# Side-chain swaps in a minibinder against an IS110-like transposase domain

The target is a transposase IS110-like N-terminal domain-containing protein from Campylobacterales.

Target sequence: MINCIGLDISKKLIAVHIPINKTNIEIENNLKGIKGLYSKLNKLYKKSINNLVYIFEPTGNYSFALTKFCNEKKIKCFMINPKQFLNFSKALGQRNKTNLIDA

Starting binder sequence: QSLIALAVALIEHAQDGDERGMIAIVRQLRRQGENPRQVLRFAKRFMEEENFSPESKRALDRVEEIIERQ

Predicted starting complex, target first:
């Protein structure tokens, strides 16, 4: 029903965890790599593409291209804030996740 | 294994009702020195936001109970 895609973002690369075929791939952290990933996911998920959620840690400038692409394609994103893993507060995480998806 | 990959795997196991798979993820998190409660808390919130089935949410709750007894 919900199809989660995990993304580990670094300066030049994004490690992508794709559960449907249990693969891990690596793409360039630029528009070309991000578009190529979306094209691959369209082929893998087909009609289920509307149930995708990208899950990643916000890494400032390194996550900008991905976040912008998600906003343009209306891909739902859930961001894991590192401080949420240490001492979670509902108020901060709820607002940020919704706004980042729309922005 | 990255924290993101383990969080995604745990959510997928919960969606499948696979409690053994969820427990295996928790044990892997402990071996890596991570706090499983942080990942479980994220998964619970994600499942609430995405309106997961009651069965998936109960599976997460049972795993949380097992971990708290340890």
């Amino acid at each position: 029903m919900i199809n989660c895609i995990g993304l580990d973002i670094s300066k030049k690369l994004i490690a992508v965890h794709i559960p449907i075929n249990k693969t891990n791939i690596e793409i360039e952290n630029n528009l070309k790599g991000i578009k190529g990933l979306y094209s691959k996911l369209n082929k893998l998920y087909k009609k289920s593409i509307n149930n995708l959620v990208y899950i990643f840690e916000p890494t400032g400038n390194y996550s900008f291209a991905l976040t912008k692409f998600c906003n343009e394609k209306k891909i739902k994103c859930f961001m894991i804030n590192p401080k949420q893993f240490l001492n979670f507060s509902k108020a901060l995480g709820q607002r940020n996740k919704t706004n980042l998806i729309d922005a | 294994q990255s924290l993101i990959a383990l969080a995604v795997a745990l959510i997928e196991h919960a969606q499948d009702g696979d409690e053994r798979g969820m427990i295996a993820i928790v044990r892997q998190l402990r071996r890596q020195g991570e706090n499983p409660r942080q990942v479980l808390r994220f998964a619970k919130r994600f499942m609430e936001e995405e309106n997961f089935s009651p069965e998936s949410k109960r599976a997460l709750d049972r795993v949380e109970e097992i971990i708290e007894r340890q």

All structures and binding outcomes below were computed, and none was measured.

Variant 1. R41->Q replaced an arginine in binder helix 3 that only grazed target F88. Computed against the parent, the starting design, the swap was flat for binding and was not kept. Glutamine found no stable partner, suggesting that the original contact contributed little.

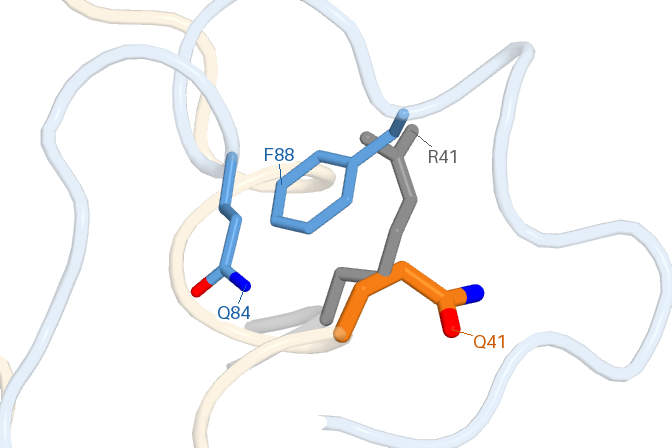
R41->Q near target Q84 and F88, with the old side chain gray, the new one orange and target residues blue. The close-ups each come from a single predicted structure, whose polar contacts are dashed; only those that persist from model to model count as bonds in the text.

Variant 2. F42->N and F46->V replaced helix 3 phenylalanines. F42 had rested on target I55, F78 and I80, and F46 on target I2, C4, V53, I55 and F78. Predicted binding showed a gain, and this variant became the parent. N42 retained target I80 and hydrogen-bonded to the N81 backbone, while V46 retained target I55 and F78. The binder shifted, bringing its I4 against target E57 and P82 and its L3 against target K83. Smaller side chains may have allowed better seating, though neither swap was tested alone.

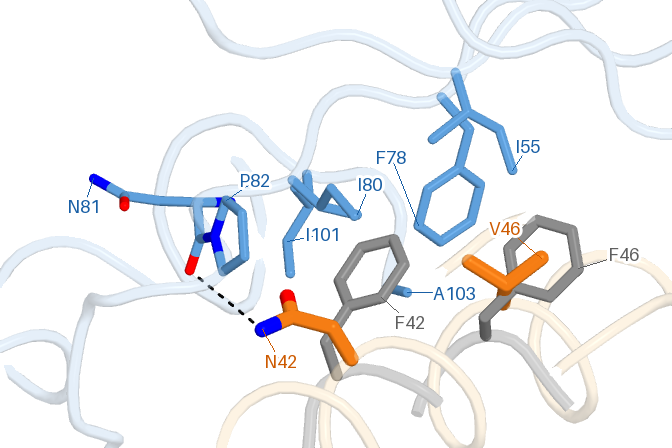
F42->N and F46->V with target I55, F78, I80 and N81.

Variant 3. E34->W and F52->Y altered binder loops, where E34 had brushed target K83 and F52 had lain against target I2. The pair was predicted to impair binding and was dropped. W34 barely reached target L86, and Y52 had no lasting contact. The binder moved and lost its contacts with target K83, which may explain the decline.

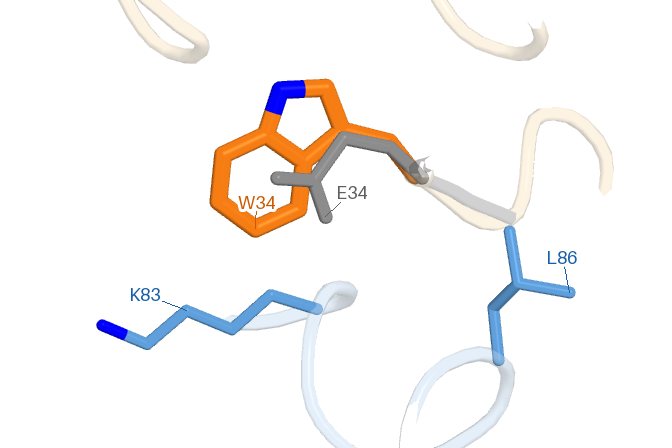
E34->W near target K83 and L86, with the old binder laid onto the new pose.

Variant 4. E50->K and N51->D changed the end of helix 3 and the adjoining loop. E50 had touched target V53 and F78 and formed a salt bridge with target K76; N51 had scarcely met target I2. The computed outcome was strongly negative for binding, so the parent stood. Neither new residue held a contact, and the pose shifted. Placing lysine near target K76 plausibly turned attraction into repulsion, although D51 may also have contributed.

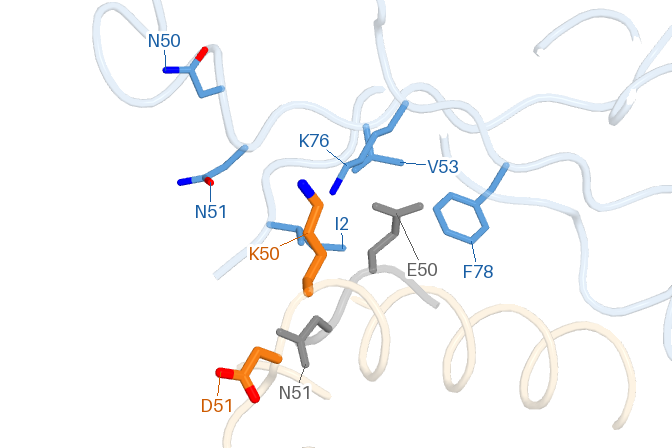
E50->K and N51->D with target I2, V53, K76 and F78.

Variant 5. E34->M and R45->Q replaced a loop residue and a helix 3 residue that lightly touched target K83 and F78, respectively. The prediction was a large loss relative to the parent, and the variant was discarded. M34 made no steady contact, while Q45 met target F88. Binder L3 and Q38 lost target K83, and binder I4 lost target P82. These indirect changes may have mattered, but the contacts did not reveal which swap caused them.

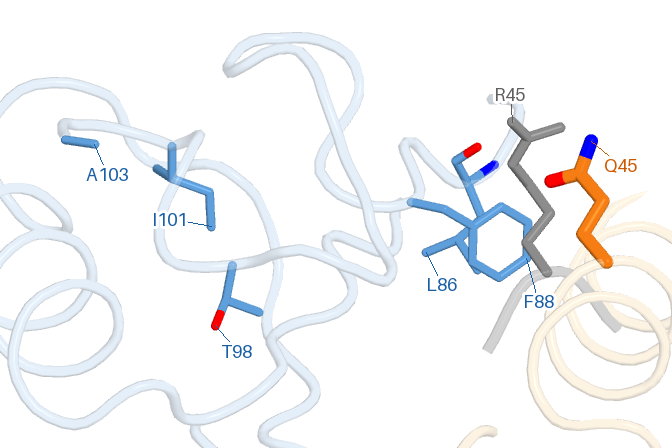
R45->Q near target L86 and F88.

Variant 6. V8->L enlarged a helix 1 residue nestled against target C4, P19 and I55, and F52->E replaced the loop ring touching target I2. Together they were predicted to impair binding severely, and neither was kept. The binder could not be placed reliably. Crowding at position 8 and a charge beside a nonpolar side chain were both possible causes.

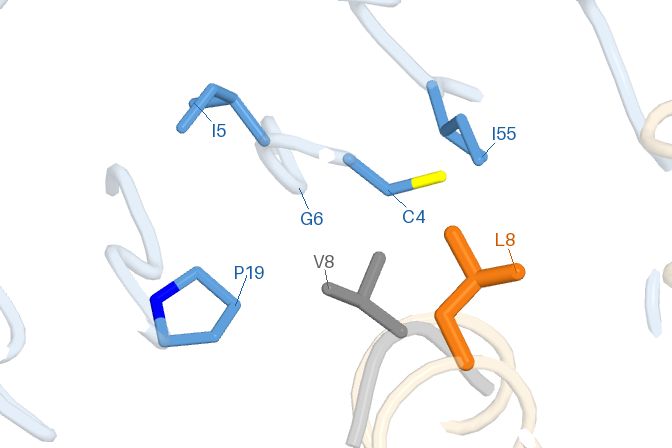
V8->L near target C4, P19 and I55, with the variant laid onto the parent's pose.

Variant 7. R45->G removed the helix 3 side chain that skimmed target F78. Computed binding was flat, leaving the parent in place. Glycine made no persistent contact, so the arginine appeared dispensable.

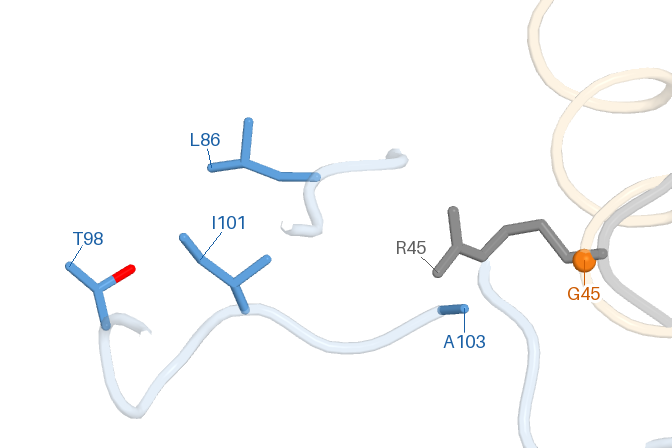
R45->G near target L86, T98, I101 and A103.

Variant 8. V46->Q and E49->N changed helix 3, where both old residues touched target F78 and V46 also touched target I55. Modelled binding fell far below that of the parent, which was retained. Q46 kept only target F78, N49 lost contact, and the binder shifted. A polar amide probably suited this hydrophobic patch poorly, though the shortening at position 49 could share responsibility.

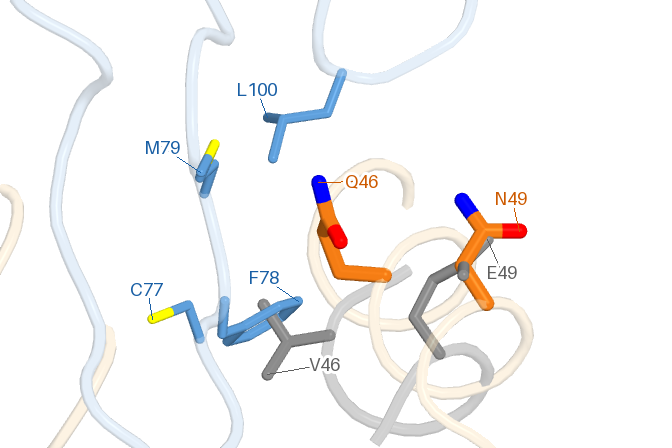
V46->Q and E49->N near target F78 and M79, with the old binder laid onto the new pose.

Variant 9. I4->P replaced a helix 1 isoleucine that fitted among target G6, D8, F56, E57, I80 and P82. The swap was predicted to impair binding greatly and was rejected. Proline reached only target G6, L7 and F56, and binder S2 lost its hydrogen bond to target D8. The compact ring likely underfilled the site, and its constrained backbone may have disturbed the start of the helix.

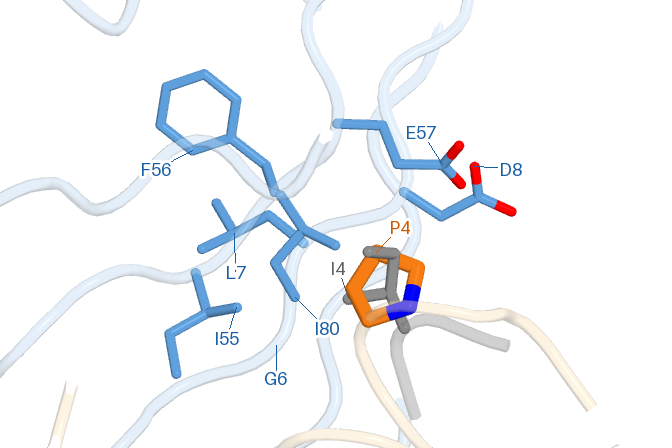
I4->P with target G6, L7, D8, F56 and I80.

Variant 10. I4->Y put an aromatic ring into that same site by target F56 and I80, while R45->S shortened the side chain grazing target F78. The computed outcome was strongly negative, and the parent remained. No dependable pose emerged. Because position 45 had tolerated glycine, the likelier cause was a tyrosine too bulky for the space isoleucine filled.

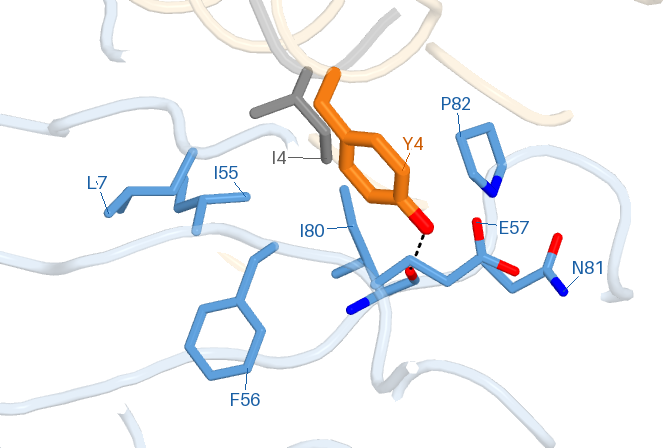
I4->Y near target F56, E57, I80 and P82.

Variant 11. E34->R reversed the loop charge that just reached target K83. Q38->M replaced a helix 3 glutamine that leaned on target K83 and hydrogen-bonded to its backbone. Predicted binding was at parity with the parent, and the pair was not adopted. R34 had no stable partner, and M38 lay against target P82 and F85. This nonpolar packing may have offset losses elsewhere, including the hydrogen bond from binder N42 to target N81.

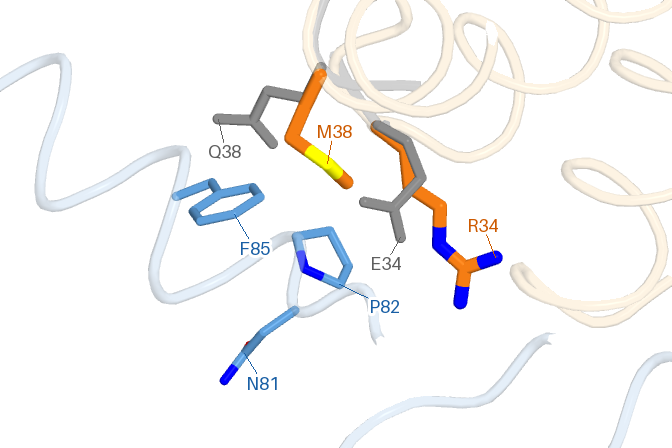
Q38->M and E34->R near target N81, P82 and F85, with the old binder laid onto the new pose.

Variant 12. Q38->M and R45->Q were combined in helix 3, replacing the hydrogen-bond partner of target K83 and the arginine that brushed target F78. They were predicted to improve binding, and this variant became the parent. M38 rested along target K83 and Q84, and Q45 settled against target F78, with no contacts lost elsewhere. Each swap had earlier accompanied a change at binder E34 without benefit. Keeping that glutamate may therefore have mattered, but neither swap could be credited alone.

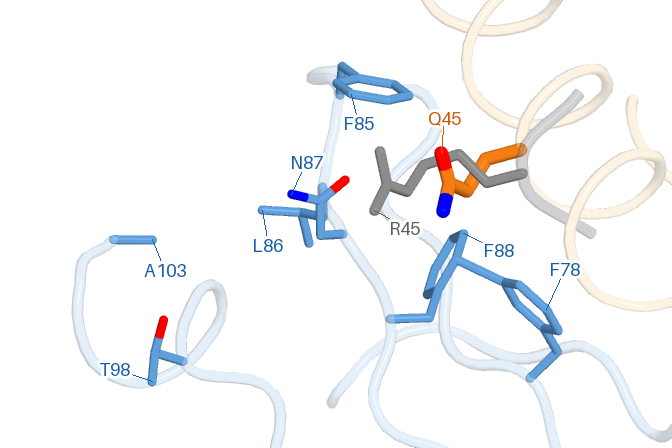
R45->Q with target F78, F85 and F88.

Variant 13. N42->V replaced the helix 3 asparagine that touched target I80 and hydrogen-bonded to the backbone of target N81 and Q84. The computed result was flat for binding, so N42 stayed. Valine kept target I80 without the hydrogen bonds. The binder shifted, and new contacts, including its I11 with target I55, may have compensated.

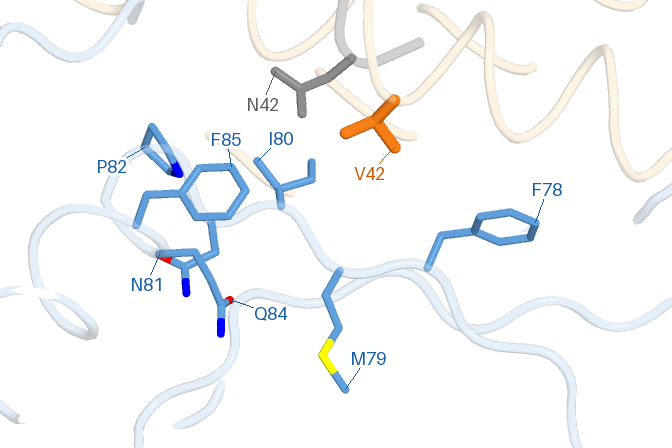
N42->V with target I80, N81 and Q84.

Variant 14. A5->L enlarged the helix 1 residue facing target H17, and F52->I changed the loop residue on target I2. The prediction was a large loss, and both were discarded. L5 added target G6 and I52 added target M1, but binder I4 lost target D8 and binder V8 lost target P19. Leucine may have wedged helix 1 out of position, although the swaps were not separated.

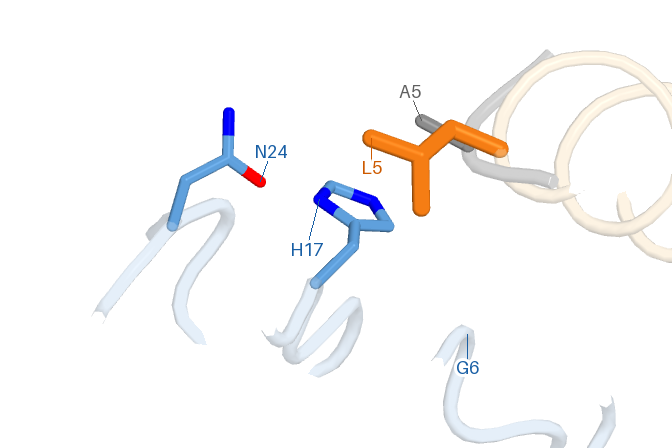
A5->L with target G6, H17 and N24.

Variant 15. E12->K reversed the charge of a helix 1 residue lying against target P19. It was predicted to improve binding and was carried into the parent. Lysine kept target P19 and reached I20, while binder V8 gained target G6. No salt bridge appeared at this position, so the benefit may have come from lysine's longer hydrocarbon stem covering nonpolar surface.

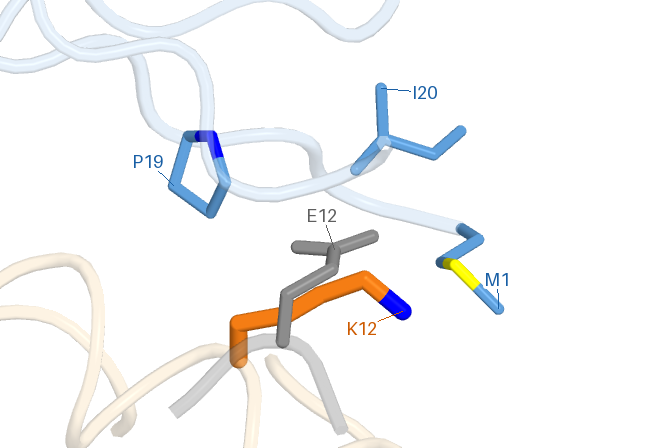
E12->K with target M1, P19 and I20.

Variant 16. L3->F replaced the helix 1 leucine touching target P82 and K83. Computed against the parent, the swap was negative for binding and was not kept. Phenylalanine met target I80 and P82 but gave up K83, suggesting that the flat ring fitted this loop less well.

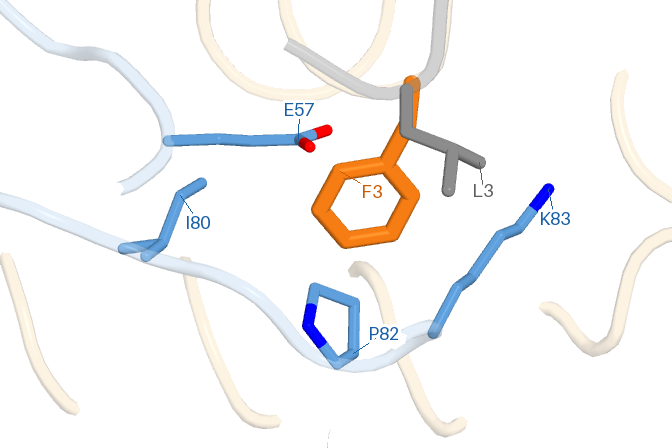
L3->F with target I80, P82 and K83.

Variant 15 was the best design overall, carrying E12->K, Q38->M, F42->N, R45->Q and F46->V. It was predicted to bind far better than the starting design, with a confidently modelled interface.

Final binder sequence: QSLIALAVALIKHAQDGDERGMIAIVRQLRRQGENPRMVLRNAKQVMEEENFSPESKRALDRVEEIIERQ

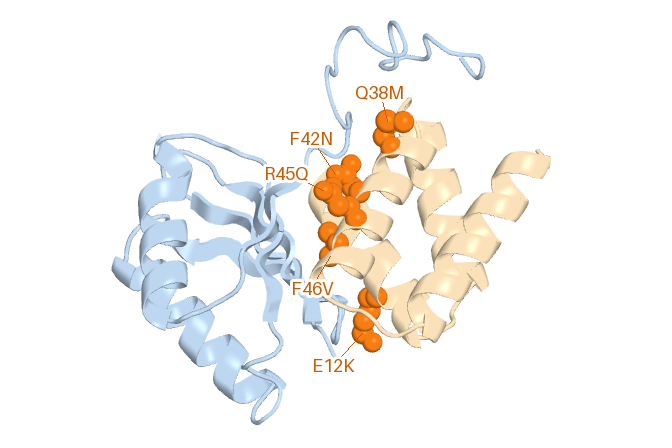
The final complex, with the target pale blue, the binder pale orange and side chains that differ from the start as orange spheres.

For this target, the predictions favor modest aliphatic side chains on helix 1. Binder I4 sits by target F56 and I80, V8 by target C4, P19 and I55, and L3 by target P82 and K83. A small residue at position 5 appears to suit target H17, and lysine at 12 suits target P19 and I20.

On helix 3, the predictions favor valine at 46 against target I55 and F78, and a compact asparagine or valine at 42 against target I80. Methionine at 38 and glutamine at 45 were favored as a pair, while positions 41 and 45 tolerated losing arginine. The best model also retains binder E34 and E50 in salt bridges with target K83 and K76, and binder F52 against target I2.

In the predictions, the clearest swaps to avoid are proline at 4 and phenylalanine at 3. Paired swaps also caution, less conclusively, against extra bulk at 4, 5 or 8, a polar residue at 46, a positive charge at 50, and replacing E34 or F52.